# Designing a minibinder against a STAS/SEC14 domain protein

The target is a STAS/SEC14 domain-containing protein from Sphingomonadales.

Target sequence: MFTFIEDLPADVLGVEASGPITHEDYQKLIPRVDAMLGKGPIKALYIFNEGVTEFSPQAFWDDQVFTVRHWRDFSHLAIVSDVGWARLATRMFAPLFPAKLKLFRMDQLADAKAWIASAS

Starting binder: SDLTEEDRFKLLTLVGREAAEVYKKKGKKGSPIEVLKAALKNLLKYVPKDDKAIAETIRRFLRFVDEEEDQ

Predicted starting complex, target first:
């Protein structure tokens, strides 16, 4: 499930992932991203919670379609997680992305918010 | 990395696509790390051997997964 974080600067997309990640979650994400695209490159704060239990096969495909569609639309990504495999995937794949990715632990959430807010 | 931006994009999509196929075949038995590792091993078999940059990048990813699992 994606929960959107509302108390952020207007150019920052905030998402917290918890529990099962589904096709419906990506259906909610897409229109928010589309609404922001007209205002320039998007900065994102993505919290990957320890409560994430599974990704459906459809959610994996939706993530790939989203990545292809928006490959150059993000300028910065703050990834916040204590989940070991999520941190590993972030560190391994970050150099492949055109966006600047930075990885934070959950106890560094304030630092992540400060970094993404001031990113340019 | 010696990969072009096009190759980086291609590799990311290949890994994601293969991970989805591995997850589908194994159902819910594999952890995300195990699914990712199997996907990388499968891609290494599929990638042409004369495409050394992509193959070496996949080998680096496999080493990365092994080192992090030891922690």
């Amino acid at each position: 499930m994606f929960t959107f974080i509302e108390d952020l600067p207007a150019d920052v997309l905030g998402v917290e992932a918890s529990g099962p990640i589904t096709h419906e979650d990506y259906q909610k994400l897409i229109p928010r991203v589309d609404a922001m695209l007209g205002k320039g490159p998007i900065k994102a704060l993505y919290i990957f919670n320890e409560g994430v239990t599974e990704f459906s096969p459809q959610a994996f495909w939706d993530d790939q379609v989203f990545t292809v569609r928006h490959w150059r639309d993000f300028s910065h990504l703050a990834i916040v997680s204590d989940v070991g495999w999520a941190r590993l995937a972030t560190r391994m794949f970050a150099p492949l992305f055109p966006a600047k990715l930075k990885l934070f632990r959950m106890d560094q959430l304030a630092d992540a918010k400060a970094w993404i807010a001031s990113a340019s | 990395s010696d990969l072009t931006e096009e190759d980086r994009f291609k590799l990311l999509t290949l890994v994601g696509r293969e991970a989805a196929e591995v997850y589908k075949k194994k159902g819910k038995k594999g952890s995300p790390i195990e699914v990712l590792k199997a996907a990388l091993k499968n891609l290494l078999k599929y990638v042409p051997k004369d495409d050394k940059a992509i193959a070496e990048t996949i080998r680096r990813f496999l080493r990365f997964v092994d080192e992090e699992e030891d922690q």

All structures and effects described here come from computational prediction, not from experimental measurement.

## Step 1: L12->E

L12->E is predicted to impair binding severely. In the starting design, our first reference, L12 extends from helix 1 of the binder into a hydrophobic patch formed by the target's W71, F93, L96 and F97. With glutamate there, the binder can no longer be placed with confidence. A likely cause is the cost of taking a carboxylate out of water and surrounding it with nonpolar groups. The mutation is discarded.

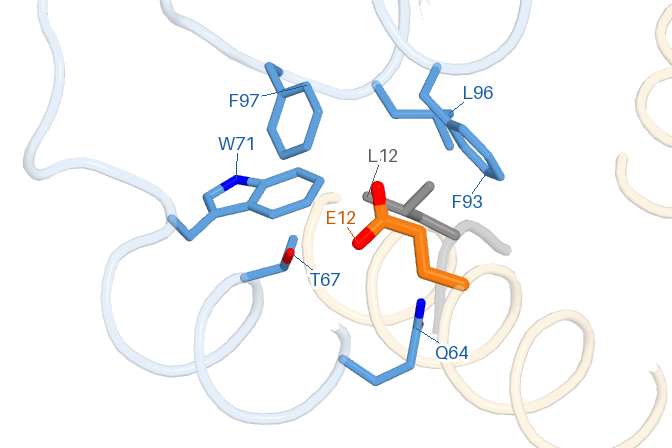
L12->E beside the target's W71, F93, L96 and F97, with the old side chain in gray, the new one in orange and target residues in blue. These views use one predicted model apiece and draw its polar contacts as dashes; the discussion ignores those that don't recur across predictions.

## Step 2: P32->A

Predicted binding weakens with P32->A. Both proline and alanine at this position in binder helix 2 touch the target's W85, so no lost contact accounts for the result. The proline ring may fit the indole better, or its rigidity may help set the local backbone. P32 stays.

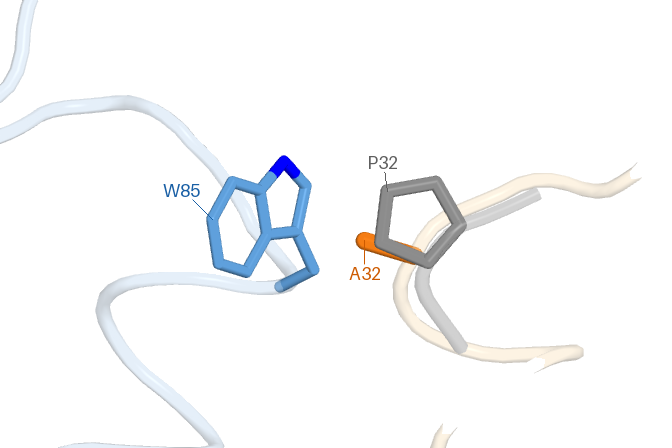
P32->A with the target's W85.

## Step 3: R8->I

R8->I is also expected to impair binding. In helix 1, R8 lies against the target's L96. Isoleucine keeps that contact and reaches the target's W71 too, but the binder shifts: its L12 loses the target's L96 and F97, and its L36 loses the target's F93. The local gain seems to come at the expense of the wider fit, and R8 is retained.

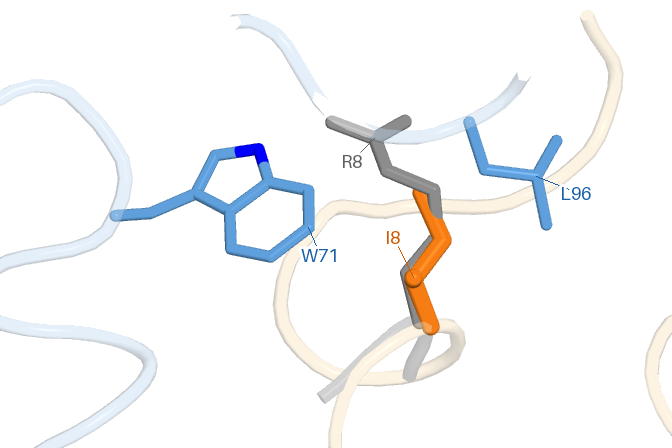
R8->I with the target's W71 and L96, the old binder superimposed on the new pose.

## Step 4: L12->A

L12->A leaves predicted binding about the same. Alanine still touches the target's W71 but gives up leucine's contacts with F93, L96 and F97. Since this loss is tolerated, the damage in step 1 probably comes from introducing a charge more than from removing leucine. With no gain, the reference keeps L12.

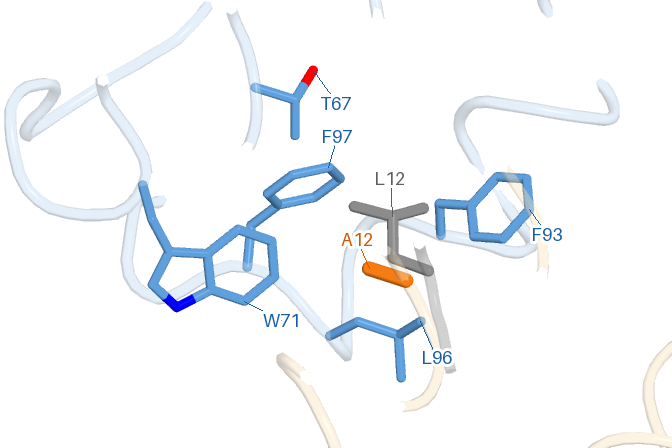
L12->A among the target's T67, W71, F93, L96 and F97.

## Step 5: V35->I

No appreciable change in binding is predicted for V35->I. Neither side chain at this helix 2 position makes consistent contact with the target, so the extra carbon adds nothing evident to the interface. The reference is unchanged.

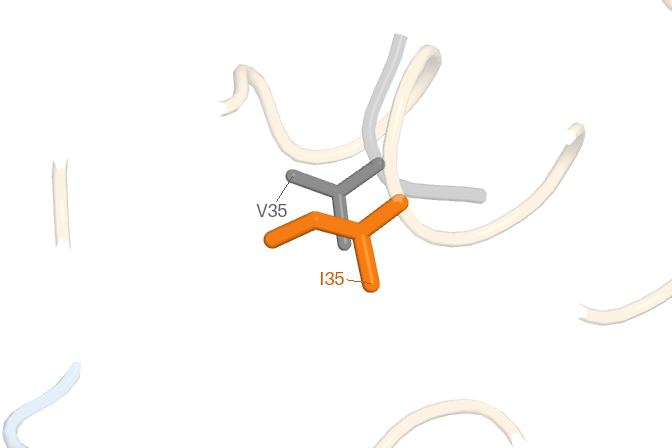
V35->I, with no target residue near enough to show.

## Step 6: G16->S

G16->S is predicted to improve binding. The glycine in helix 1 only grazes the target's Q64, whereas serine rests against it and forms a hydrogen bond. Nearby contacts adjust as well. The binder's E5 now leans on the target's W71, its A20 meets W61, and its L12 exchanges F93 and L96 for T67.

A polar side chain plausibly suits this polar spot on the target, and replacing a flexible glycine may also steady the helix. This design becomes the reference.

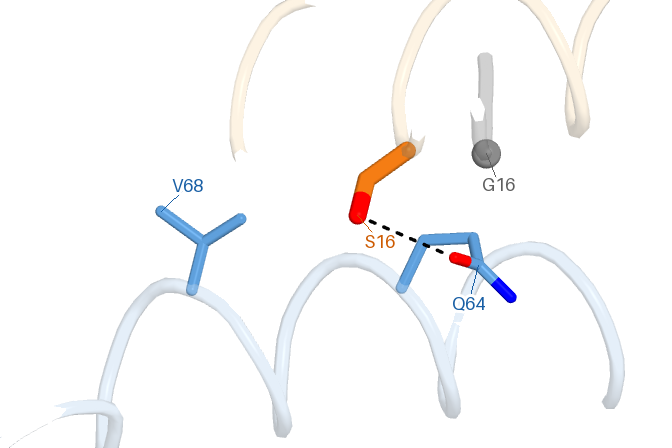
G16->S with the target's Q64 and V68.

## Step 7: K28->E

K28->E has little effect on predicted binding. The binder's K28, in a loop, forms a salt bridge with the target's E54, and glutamate replaces that pair with two neighboring negative charges. The contacts alone would suggest a penalty, but water may screen the charges, or the loops may have room to adjust. K28 remains.

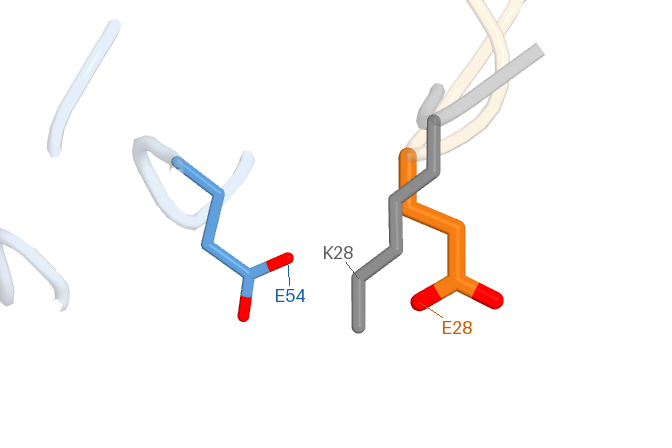
K28->E with the target's E54.

## Step 8: V65->I

Modelled binding improves with V65->I. Valine in binder helix 3 sits against the target's M92, and isoleucine has the same partner. With no new residue contacted, the likely explanation is that the added carbon fills the space beside the methionine more completely. The reference now carries S16 and I65.

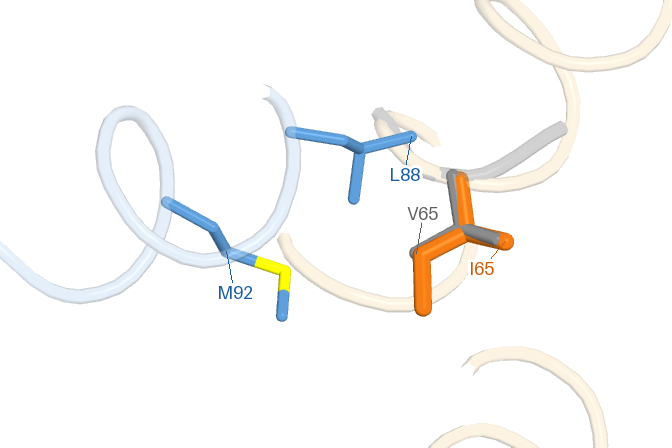
V65->I with the target's L88 and M92.

## Step 9: L12->D

A large loss of binding is predicted for L12->D. The reference leucine contacts the target's T67, W71 and F97, and aspartate retains only the two aromatics. Although the binder's R17 gains a contact with the target's Q64, its S16 loses the hydrogen bond to that residue, its E5 leaves W71 and its A19 leaves F60.

Both acidic residues at position 12 fare badly while alanine is tolerated, which suggests that this patch accepts a smaller side chain far more readily than a negative one. The mutation is rejected.

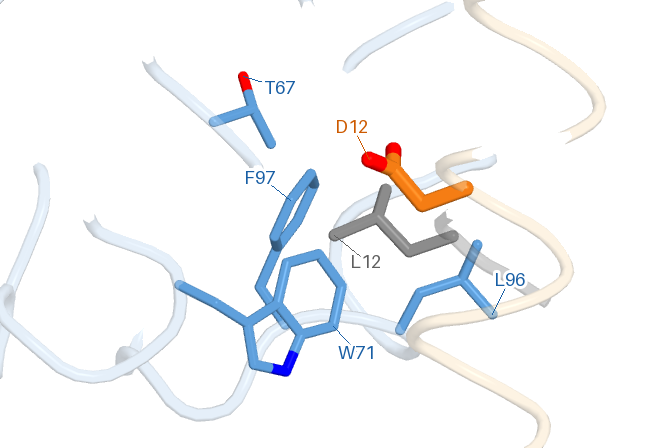
L12->D among the target's T67, W71, L96 and F97.

## Step 10: S16->K

With S16->K, predicted binding holds roughly level. Lysine gives up serine's hydrogen bond to the target's Q64 but forms a salt bridge with D63 and a hydrogen bond with T67. The binder's L12 moves from the target's T67 back to F93 and L96, while its E5 and A19 lose W71 and F60, respectively.

These gains and losses appear to balance. The benefit over glycine therefore seems not to depend on one particular hydrogen bond. The reference keeps S16.

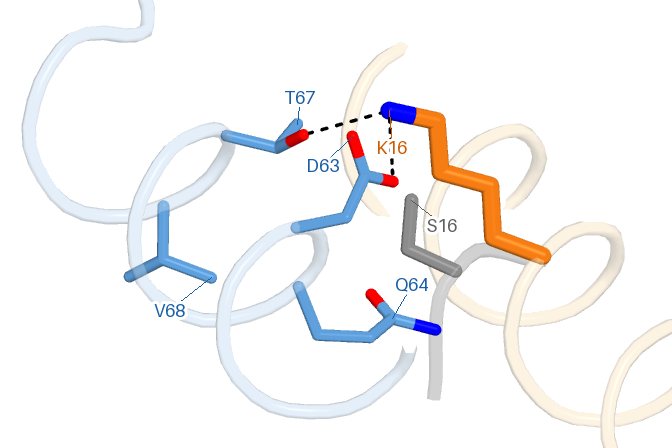
S16->K with the target's D63, Q64, T67 and V68.

## Step 11: D50->K

D50->K is predicted to be essentially neutral. Neither residue in this binder loop has a lasting partner on the target, which probably explains why even a charge reversal matters so little. It is not carried forward.

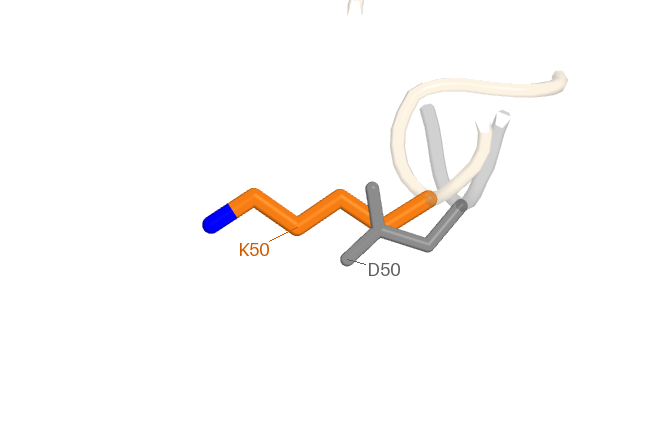
D50->K, with no target residue within the drawing range.

## Step 12: A19->L

A19->L is expected to improve binding. Alanine in helix 1 already touches the target's F60, and leucine offers the same ring a larger nonpolar surface. As in step 8, the gain probably comes from making more of an existing contact. L19 joins S16 and I65 in the reference.

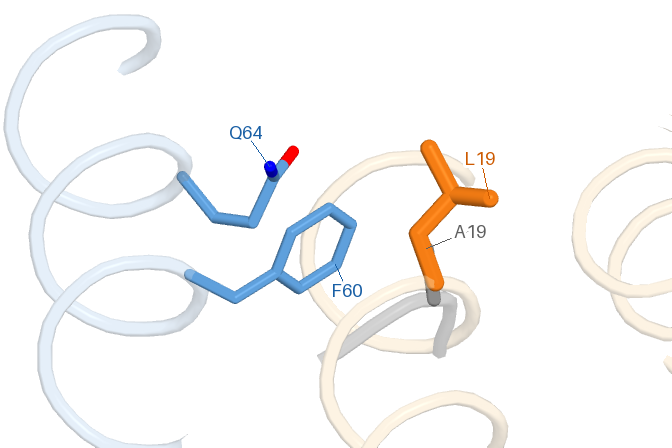
A19->L with the target's F60 and Q64.

## Step 13: Y23->L

The prediction for Y23->L is impaired binding. Tyrosine in helix 1 hydrogen-bonds to the backbone of the target's F55 and lies against P57 and F60. Leucine keeps only F60, and the binder's A20 switches from the target's W61 to F60. Tyrosine's reach and hydroxyl group probably help secure this end of the helix, though this mutation cannot separate their contributions. Y23 is kept.

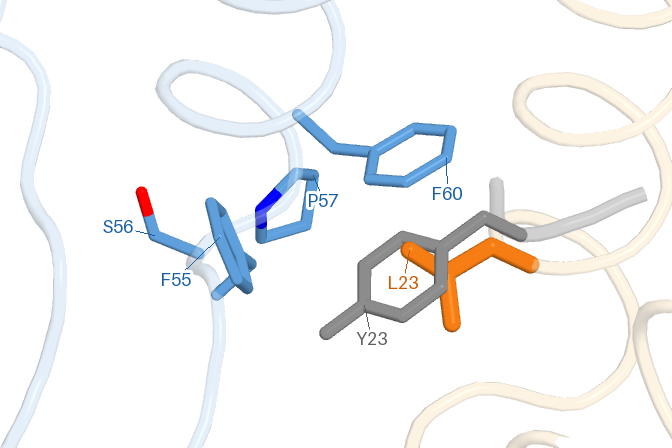
Y23->L with the target's F55, S56, P57 and F60.

## Step 14: G30->L

G30->L makes little difference to predicted binding. Neither residue at this loop position engages the target steadily, so the added hydrophobic surface finds no partner. The binder's K28 stops nestling against the target's E54, apparently at little cost. The reference stands.

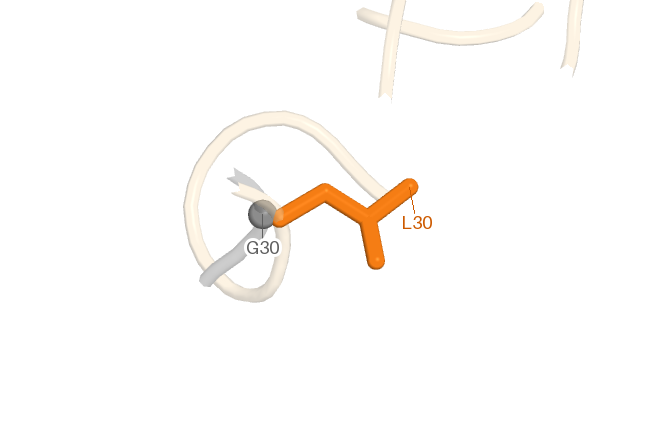
G30->L, with no target residue close enough to appear.

## Step 15: E5->P

Binding is predicted to stay much the same with E5->P. Glutamate in helix 1 rests on the target's W71 and forms a salt bridge with R72, while proline merely brushes W71. The salt bridge thus appears dispensable, and proline may be tolerated because it falls near the start of the helix, where it disrupts little backbone hydrogen bonding. E5 stays.

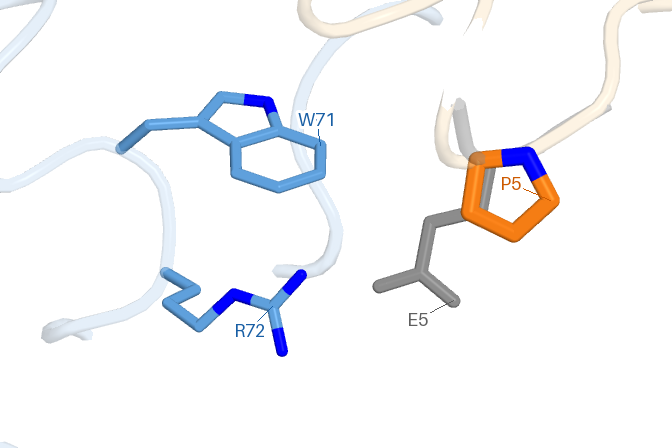
E5->P with the target's W71 and R72.

## Step 16: T13->V

T13->V brings no clear change in modelled binding. Threonine in helix 1 hardly reaches the target's V68, and the similarly shaped, nonpolar valine makes fuller contact. That addition seems too small to matter, and the mutation is not adopted.

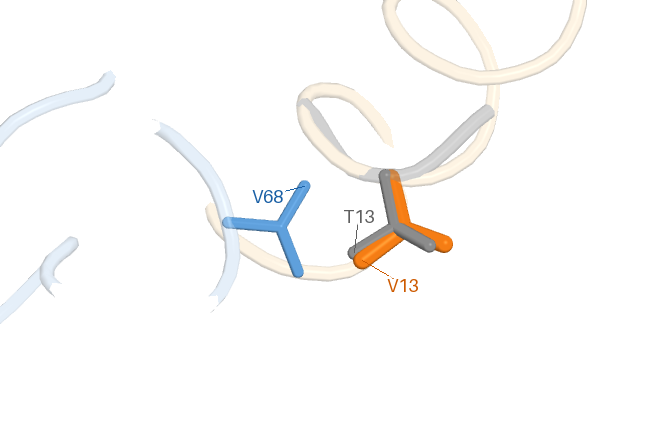
T13->V with the target's V68.

## Step 17: L36->M

For L36->M, the predicted effect on binding is negligible. Leucine in helix 2 contacts the target's M92 and F93, whereas the more flexible methionine settles against A89. One nonpolar fit apparently substitutes for another, and the reference keeps L36.

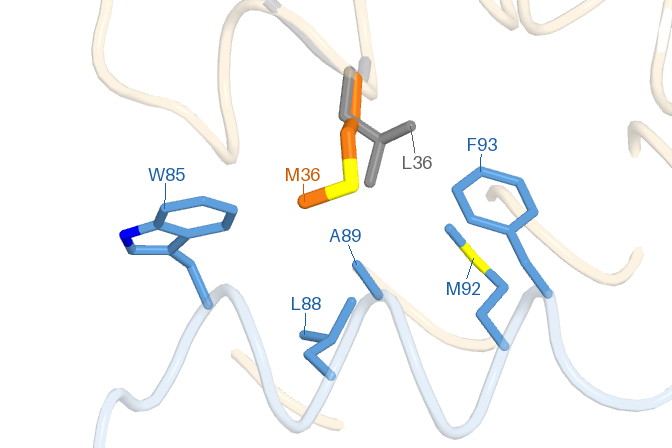
L36->M among the target's W85, L88, A89, M92 and F93.

## The resulting design

The best design is the reference from step 12, which carries G16->S/A19->L/V65->I. It is predicted to bind far better than the starting design, and its interface is modelled with confidence.

Final binder: SDLTEEDRFKLLTLVSRELAEVYKKKGKKGSPIEVLKAALKNLLKYVPKDDKAIAETIRRFLRFIDEEEDQ

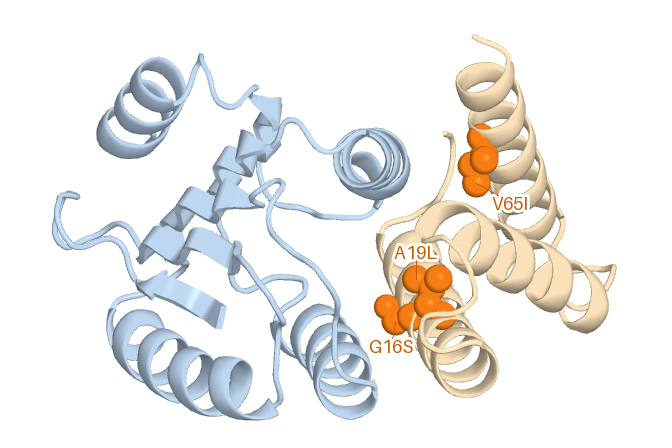
The final complex, with the target in pale blue, the binder in pale orange and the side chains changed from the start as orange spheres.

## What this target wants from a binder

The predictions favor a broad, largely nonpolar interface using all three binder helices. In helix 1, the binder's F9, L12 and V15 cover the target's V68, W71, F93 and F97, while its R8 and L11 meet L96. Further along, the target's F60 favors leucine over alanine at binder position 19. Tyrosine is preferred to leucine at 23, where it combines ring contacts with a hydrogen bond to the target's backbone. At 16, serine is better than glycine and lysine does about as well, suggesting a place for a polar side chain.

In helix 2, the binder's P32 and I33 meet the target's W85, with proline preferred to alanine at 32, and position 36 accepts leucine or methionine. In helix 3, the binder's F61, F64 and I65 gather around the target's M92, with isoleucine favored over valine at 65, and its E68 pairs with the target's R91. Several of these residues, including the three phenylalanines, are never mutated here, so their importance is inferred from contacts alone.

Above all, the predictions argue against an acidic residue at binder position 12. They also disfavor isoleucine at 8, which adds a contact but shifts the binder. The salt bridges from binder positions 5 and 28 appear optional, and the mutations at 30, 35 and 50, which make no steady contact, bring nothing. The predicted gains all come from modestly enlarging small residues that already face the target.